A minibinder and its variants against a 2'-5' RNA ligase

The starting design was a 76-residue minibinder that lay with its first strand along a strand of its target, a 2'-5' RNA ligase from Bacillota. All structures and binding effects described here were computed rather than measured.

Target sequence: MPFAIVGYYDKYTDEKIKLLWKGMADIGVDDYLIRSDNNPHFKFAMYEDLDINNVQQELYSMTKTIKKLPVQFKSYSFYPNEKPFISIDLAVSHLILDIQDEIRKKCDKYAKLYDFNYFDQGIWKPDCQLTIEFEKEKLGKAIEYLSNTVLPFDGIVERIGIIEFPPAKQLFSYELI

Starting design: MPKPERTDLAVVHLDQPASDPDALAKLDEMLDAWLGMKDEFGARVVIESDTYSYLKRGGEEILRKRVVINFTWPIQ

Co-folded model of the target and the binder:
Amino acid sequence: MPFAIVGYYDKYTDEKIKLLWKGMADIGVDDYLIRSDNNPHFKFAMYEDLDINNVQQELYSMTKTIKKLPVQFKSYSFYPNEKPFISIDLAVSHLILDIQDEIRKKCDKYAKLYDFNYFDQGIWKPDCQLTIEFEKEKLGKAIEYLSNTVLPFDGIVERIGIIEFPPAKQLFSYELI
Amino acid sequence: MPKPERTDLAVVHLDQPASDPDALAKLDEMLDAWLGMKDEFGARVVIESDTYSYLKRGGEEILRKRVVINFTWPIQ
């Protein structure tokens, strides 16, 4: 069962993302995320398995030195393949890349890596899921809805935590300074 | 709800198995189909860049065409 190390947002950022989740549900594209126990997040890393106690200790120590991170949501990413899904992209900064790199350096040694190279340095970019996979015929409605939303908008990454999935279970999180 | 004209940034990620000998042609067809939707919305589209990359997932190699698009709505 996979685990992910995730960034969580402050309350106001969460509300903005949840409005997008609700919009996707209201137009009939996808209602899974708004109905789930998920909180809006992005993934720094993904593991097939991990030593929860050691990773928890590393994140506790690491988060005592990381300030709450202002971020910008800059674009929508469309994956319009056979089973399409949509995400919103965060602007990439040296700081967010450095945080992701430190997470991998401190945590990989306590984990069995997931067989997916997306989280490798040089490939990884932060994004926040707006849908799970939905029926291809609904893609036009999703594009039309998103075209009436406002980008870019600002947010704050406030916590780093771990989820176990599927289904998503938020195991713990630590507040940034 | 109508807005002033604006340009939004979108990224389209088109995937095909890297082993498919027709993968490049299929990626181009998928892009054309996605761009055809602009006529439904009256939008102007400018492609800023397109790039190819490979992803590995569960022993499968995926050829990804990544297209960065400026998407401009007509003025009302």
């Amino acid at each position: 069962m996979p685990f992910a190390i995730v960034g969580y947002y402050d309350k106001y950022t969460d509300e903005k993302i949840k409005l997008l989740w609700k919009g996707m549900a209201d137009i009939g594209v996808d209602d899974y995320l708004i109905r789930s126990d998920n909180n809006p997040h992005f993934k720094f890393a993904m593991y097939e398995d991990l030593d929860i106690n050691n990773v928890q200790q590393e994140l506790y120590s690491m988060t005592k030195t990381i300030k709450k991170l202002p971020v910008q949501f800059k674009s929508y990413s469309f994956y319009p393949n056979e089973k399409p899904f949509i995400s919103i992209d965060l602007a990439v900064s040296h700081l967010i890349l450095d945080i992701q790199d430190e997470i991998r350096k401190k945590c990989d040694k306590y984990a069995k890596l997931y067989d997916f190279n997306y989280f490798d340095q040089g490939i990884w970019k932060p994004d926040c899921q707006l849908t799970i996979e939905f029926e291809k015929e609904k893609l036009g409605k999703a594009i039309e809805y998103l075209s009436n939303t406002v980008l870019p908008f600002d947010g704050i990454v406030e916590r780093i935590g771990i989820i176990e999935f599927p289904p998503a279970k938020q195991l713990f999180s630590y507040e940034l300074i | 709800m109508p807005k002033p004209e604006r340009t939004d940034l979108a990224v389209v990620h088109l995937d095909q198995p890297a082993s498919d000998p027709d993968a490049l042609a299929k990626l181009d067809e998928m892009l054309d189909a996605w761009l055809g939707m602009k006529d439904e919305f009256g939008a102007r589209v400018v492609i800023e860049s397109d790039t190819y990359s490979y992803l590995k997932r569960g022993g499968e190699e995926i050829l990804r065409k990544r297209v960065v698009i400026n998407f401009t709505w007509p003025i009302q």

Binder Val11 and His13 paired with target Tyr76 and Phe78 through backbone hydrogen bonds. Beside them, Trp34, Met37 and Phe41 of the binder's first helix covered a largely hydrophobic patch that included target Phe78, Pro80, Leu139 and Ile143. The binder's second strand and following loop met the target loop at Asp115 to Asn117, while Trp73 in its third strand reached target Ser147. Each round mutated the working design, the best binder so far, and was judged against it.

Round 1 made Asp8Thr in the first strand, where the aspartate had only grazed target Ser147 and Leu151. Predicted binding was stronger, and the variant became the working design. The threonine packed against target Tyr76, although binder Asp15 lost a hydrogen bond to target Asn81. A neutral, beta-branched residue probably suited both the strand and its aromatic neighbor better than a carboxylate did.

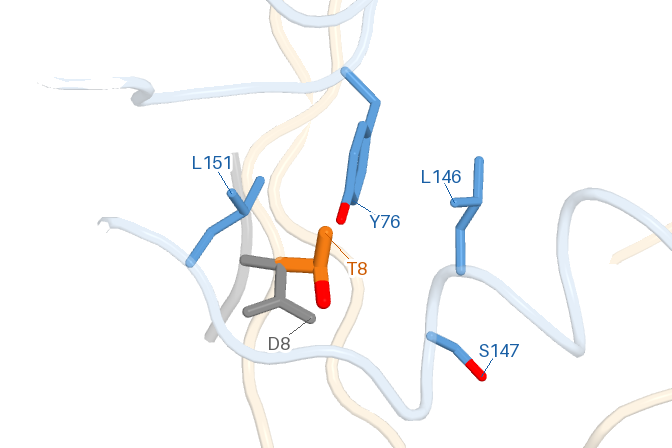
Asp8Thr, with the old side chain in gray, the new one in orange, and target Tyr76, Leu146, Ser147 and Leu151 in blue. These views use one predicted model apiece and draw its polar contacts as dashes; the text counts only contacts that most of the models share.

In round 2, Gly58Asn replaced a loop glycine whose backbone was hydrogen-bonded to that of target Asp115. The variant underperformed severely in silico. The asparagine found no lasting contact, and binder Lys56 and Gly59 each lost a hydrogen bond to the target loop, though binder Leu55 gained one. Glycine can adopt backbone angles that are costly for other residues, and the loop may have needed that freedom to fit.

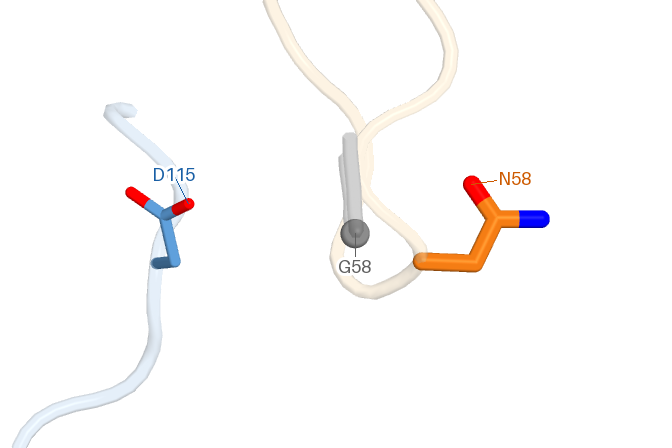
Gly58Asn beside target Asp115.

Round 3 tested Leu9Trp at a first-strand position that rested on target Ser75 and paired with the backbone of target Tyr76. Predicted binding weakened, so leucine stayed. Tryptophan kept both interactions, and the contacts therefore did not explain the loss.

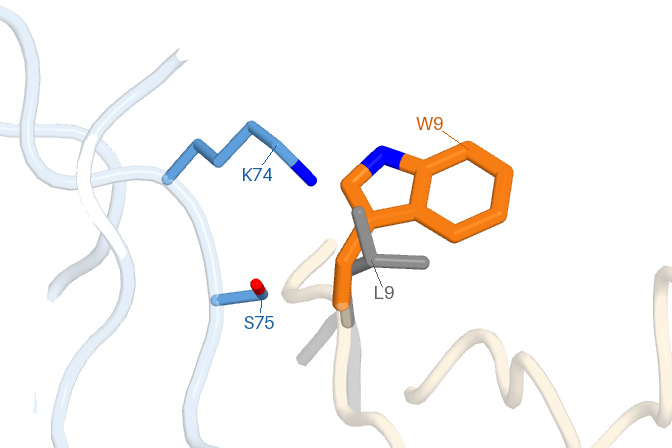
Leu9Trp with target Lys74 and Ser75.

His13Val followed in round 4. Besides its backbone pairing with target Phe78, the histidine had hydrogen-bonded to target Ser77 and lain against both that serine and Tyr79. Predicted binding was essentially unchanged, and the mutation was not kept. Valine preserved the pairing and the Tyr79 contact, while binder Val11 now touched Ser77. The histidine's side-chain hydrogen bond thus appeared dispensable.

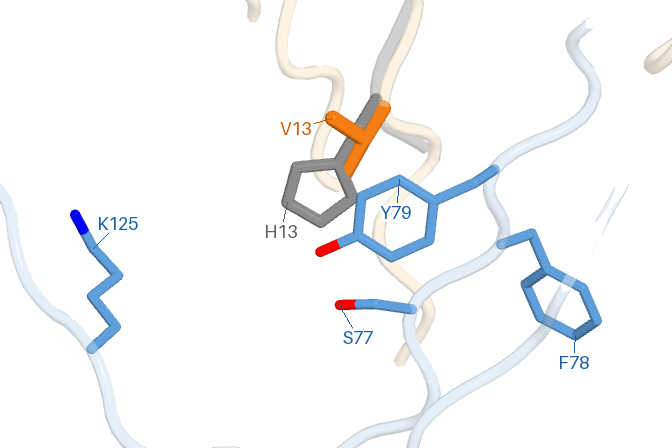
His13Val with target Ser77, Phe78, Tyr79 and Lys125.

Round 5 combined His13Tyr+Lys56Arg. The histidine lay over target Ser77 and Tyr79, and the second-strand lysine formed a salt bridge with target Asp115 and backbone hydrogen bonds with target Asn117. The pair performed about as well as the working design in silico and was set aside. Tyrosine gave up the hydrogen bond to Ser77 but reached target Lys125, and arginine reproduced the lysine's contacts, as might be expected of another long, positively charged side chain.

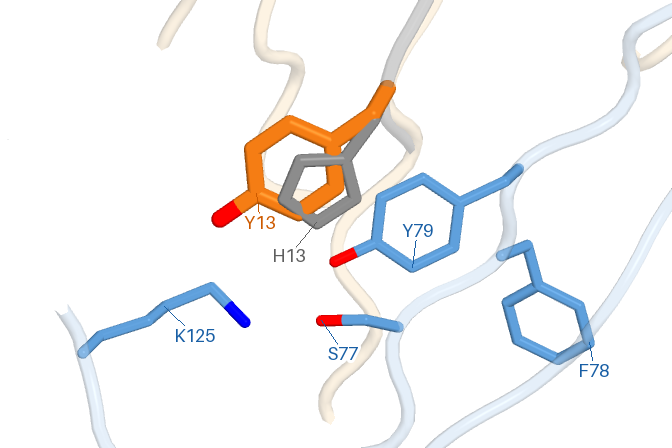
His13Tyr with target Ser77, Phe78, Tyr79 and Lys125.

With Leu9Tyr, round 6 returned to the leucine resting on target Ser75. This variant underperformed in silico. Tyrosine held the backbone pairing with target Tyr76 but no longer packed against the serine. Since tryptophan had kept that packing and also fallen behind, the lost contact could not account for both results. Large aromatic rings may simply have fitted this strand position less well than leucine.

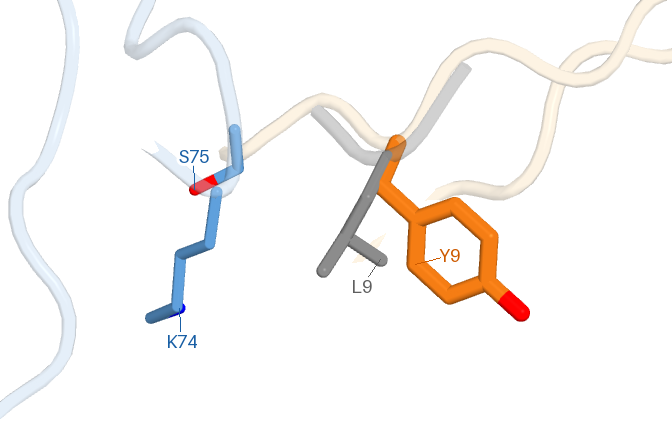
Leu9Tyr near target Lys74 and Ser75.

Round 7 introduced His13Phe, again replacing the histidine bonded to target Ser77. There was no appreciable change in predicted binding, and histidine remained. Phenylalanine lay against target Ser77, Tyr79 and Lys125. All the residues tried here shared the backbone bond to target Phe78 and the contact with Tyr79, which suggested that these mattered more than side-chain polarity.

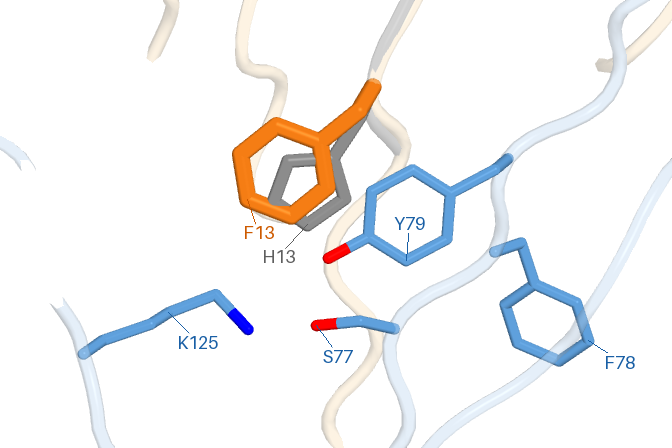
His13Phe alongside target Ser77, Phe78, Tyr79 and Lys125.

In round 8, Phe41Ile altered a first-helix residue that leaned on Gly140 and Glu144 of a target helix. The variant came out about level in silico and was not adopted. Isoleucine touched target Ile143 instead, so one nonpolar contact apparently made up for another.

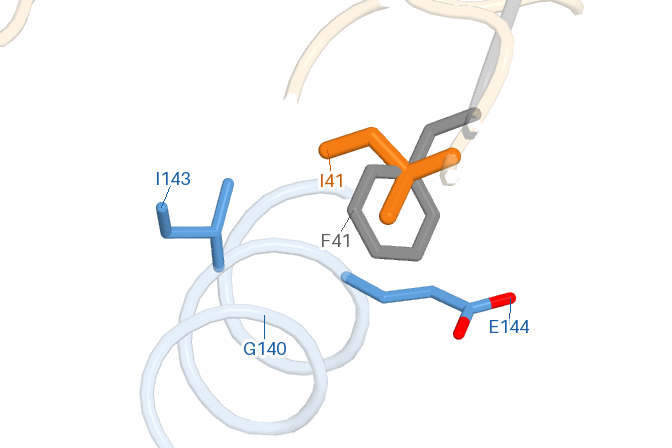
Phe41Ile with target Gly140, Ile143 and Glu144.

Round 9 made Leu55Ala in the second strand, where the leucine sat against target Tyr118. Predicted binding was much weaker. Alanine still touched the tyrosine, while elsewhere binder Arg64 left target Tyr79 and binder Arg6 gained a hydrogen bond to the backbone of target Ser147. A methyl group covers far less of an aromatic ring than a leucine side chain can, so reduced burial was a plausible cause.

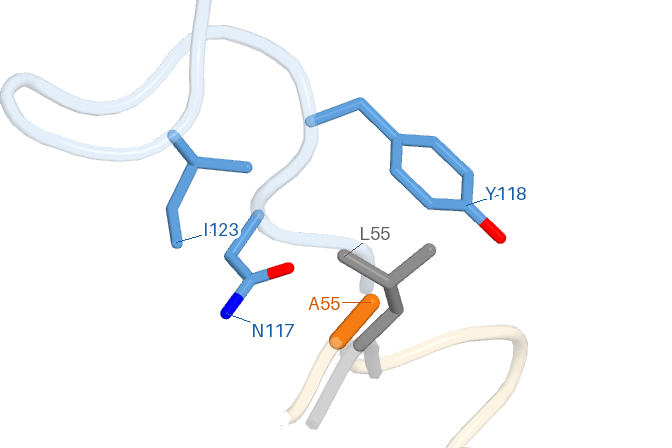
Leu55Ala with target Asn117, Tyr118 and Ile123.

Round 10 brought Ala10Met+Trp34Phe. The first-strand alanine had touched target Phe78, and the helical tryptophan had covered target Phe78, Pro80 and Ile143. The double mutant outperformed the working design in silico, and both mutations were carried forward with Thr8. Methionine kept the Phe78 contact, phenylalanine added target Leu139 to the tryptophan's partners, and binder Trp73 gained contact with target Glu144. One side chain grew as the other shrank, which may have improved their joint fit around Phe78, but neither could be credited alone.

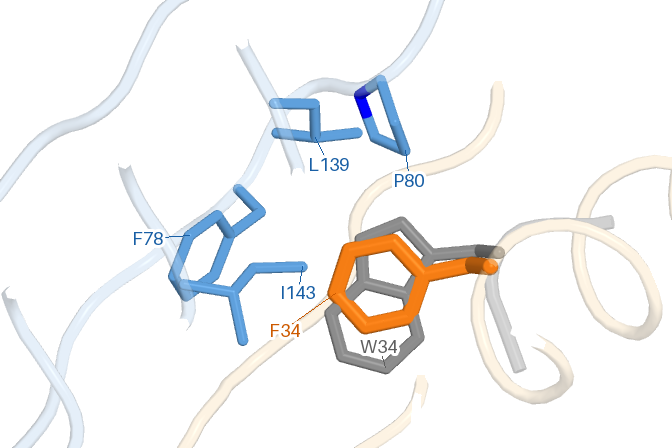
Trp34Phe among target Phe78, Pro80, Leu139 and Ile143.

Round 11 repeated His13Tyr+Lys56Arg on this new background, in which the histidine still bonded to target Ser77 and the lysine's backbone to target Asn117. Predicted binding hardly moved, and the pair was left out. Tyrosine again traded the Ser77 hydrogen bond for contact with target Lys125, while arginine kept the backbone bonds and touched target Asp115. The tolerance of these positions seemed independent of the repacking around target Phe78.

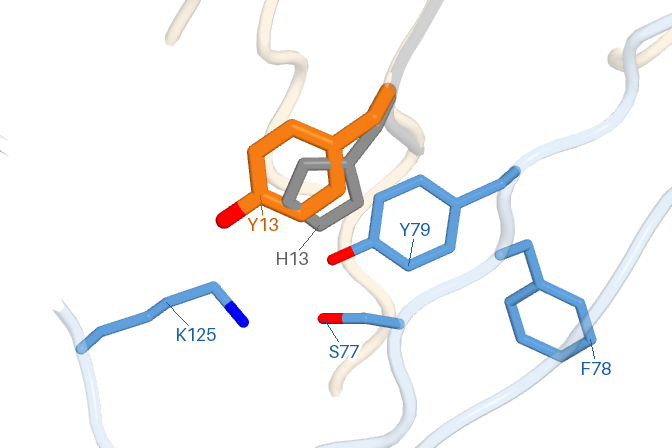
His13Tyr shown with target Ser77, Phe78, Tyr79 and Lys125.

In round 12, Leu14Gln replaced a first-strand leucine that lay against target Pro80. The result was far weaker predicted binding. Glutamine made no persistent contact with the target. Binder Phe34 also lost Pro80, and binder Lys56 lost its backbone pairing with target Asn117. New contacts, including a hydrogen bond from binder Asp15 to target Tyr118, did not compensate. Nonpolar packing against the proline ring probably helped seat the wider interface in a way that a polar amide could not.

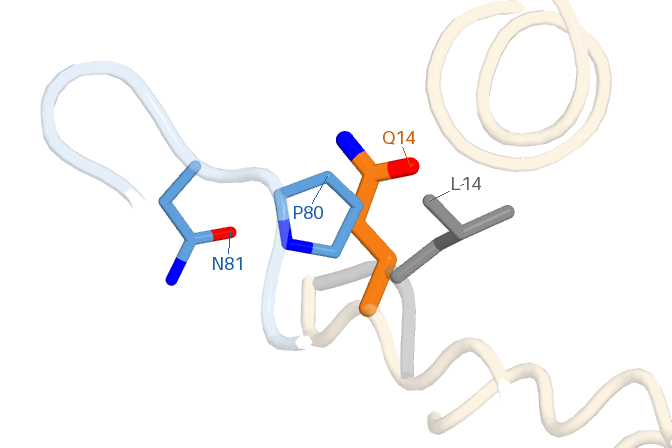
Leu14Gln beside target Pro80 and Asn81.

Round 13 changed the next residue with Asp15His, where the aspartate had made a backbone hydrogen bond to target Asn81. The two designs were comparable in silico, and aspartate was retained. Histidine had no stable partner on the target, and binder Arg64 lost touch with target Tyr79, implying that neither lost interaction contributed much.

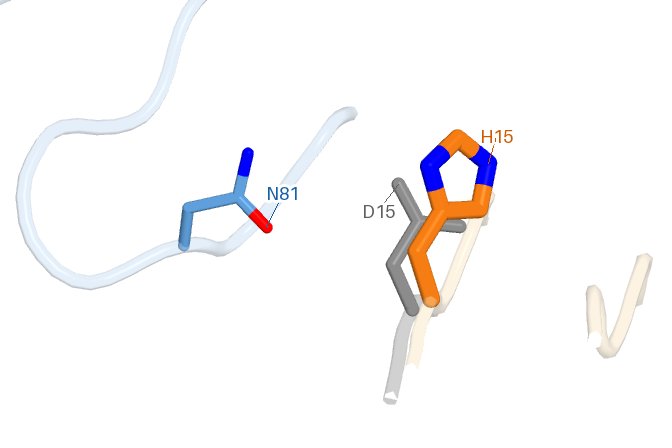
Asp15His near target Asn81.

Met10Ser, in round 14, shortened the first-strand side chain that rested on target Phe78. It underperformed in silico, leaving methionine in place. Serine still touched the ring, and contacts shifted along the target loop from Phe116 to Tyr118. A small polar residue likely filled the hydrophobic site less well. This supported methionine at position 10 but did not separate the mutations of round 10, because serine is not equivalent to the original alanine.

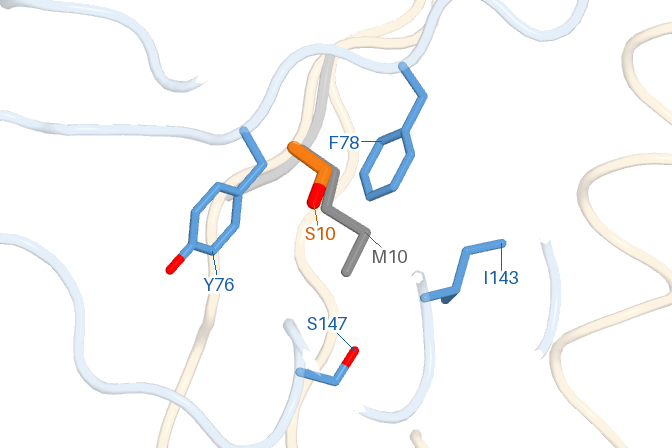
Met10Ser with target Tyr76, Phe78, Ile143 and Ser147.

Round 15 made Trp73Arg in the third strand, where the tryptophan lay against target Glu144 and Ser147. Predicted binding strengthened, and the mutation joined the working design. Arginine stayed against Ser147 and hydrogen-bonded both to it and to the backbone of Glu144. Farther away, binder Lys56 regained its salt bridge with target Asp115, and binder Leu55 its contact with target Tyr118. A flexible hydrogen-bond donor probably matched this polar stretch of the target helix better than a bulky indole.

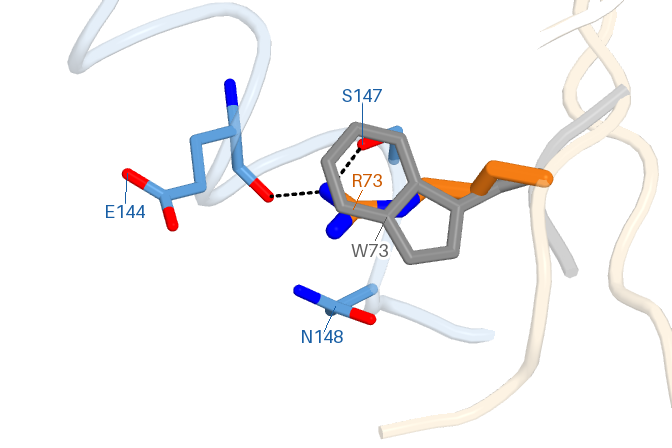
Trp73Arg with target Glu144, Ser147 and Asn148.

The best design of the series carried Asp8Thr+Ala10Met+Trp34Phe+Trp73Arg. Its predicted binding was much stronger than that of the starting design, and its interface was modelled with confidence.

Final design: MPKPERTTLMVVHLDQPASDPDALAKLDEMLDAFLGMKDEFGARVVIESDTYSYLKRGGEEILRKRVVINFTRPIQ

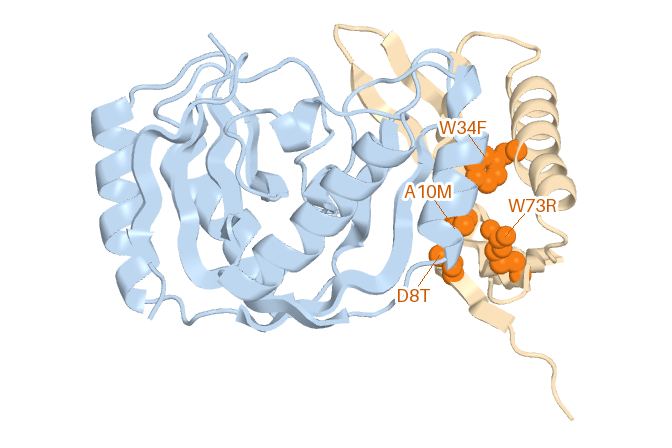
The final complex, with the target in pale blue, the binder in pale orange and the side chains that differ from the start as orange spheres.

Taken together, the predictions favored a binder whose first strand paired with target Tyr76 and Phe78 through the backbones of positions 9, 11 and 13, with hydrophobic side chains packed around that pairing. On the binder, this meant leucine at 14 against target Pro80, leucine at 55 against target Tyr118, and methionine at 10 together with phenylalanine at 34 around target Phe78. They also favored glycine at 58 beside target Asp115, threonine over aspartate at 8 beside target Tyr76, and arginine at 73 to donate hydrogen bonds to target Glu144 and Ser147.

Binder positions 13, 15, 41 and 56 accepted the replacements tried with little predicted effect. The changes most strongly disfavored were a polar amide at 14, truncation to alanine at 55 and asparagine in place of the loop glycine at 58, followed by large aromatic residues at 9 and a small polar residue at 10.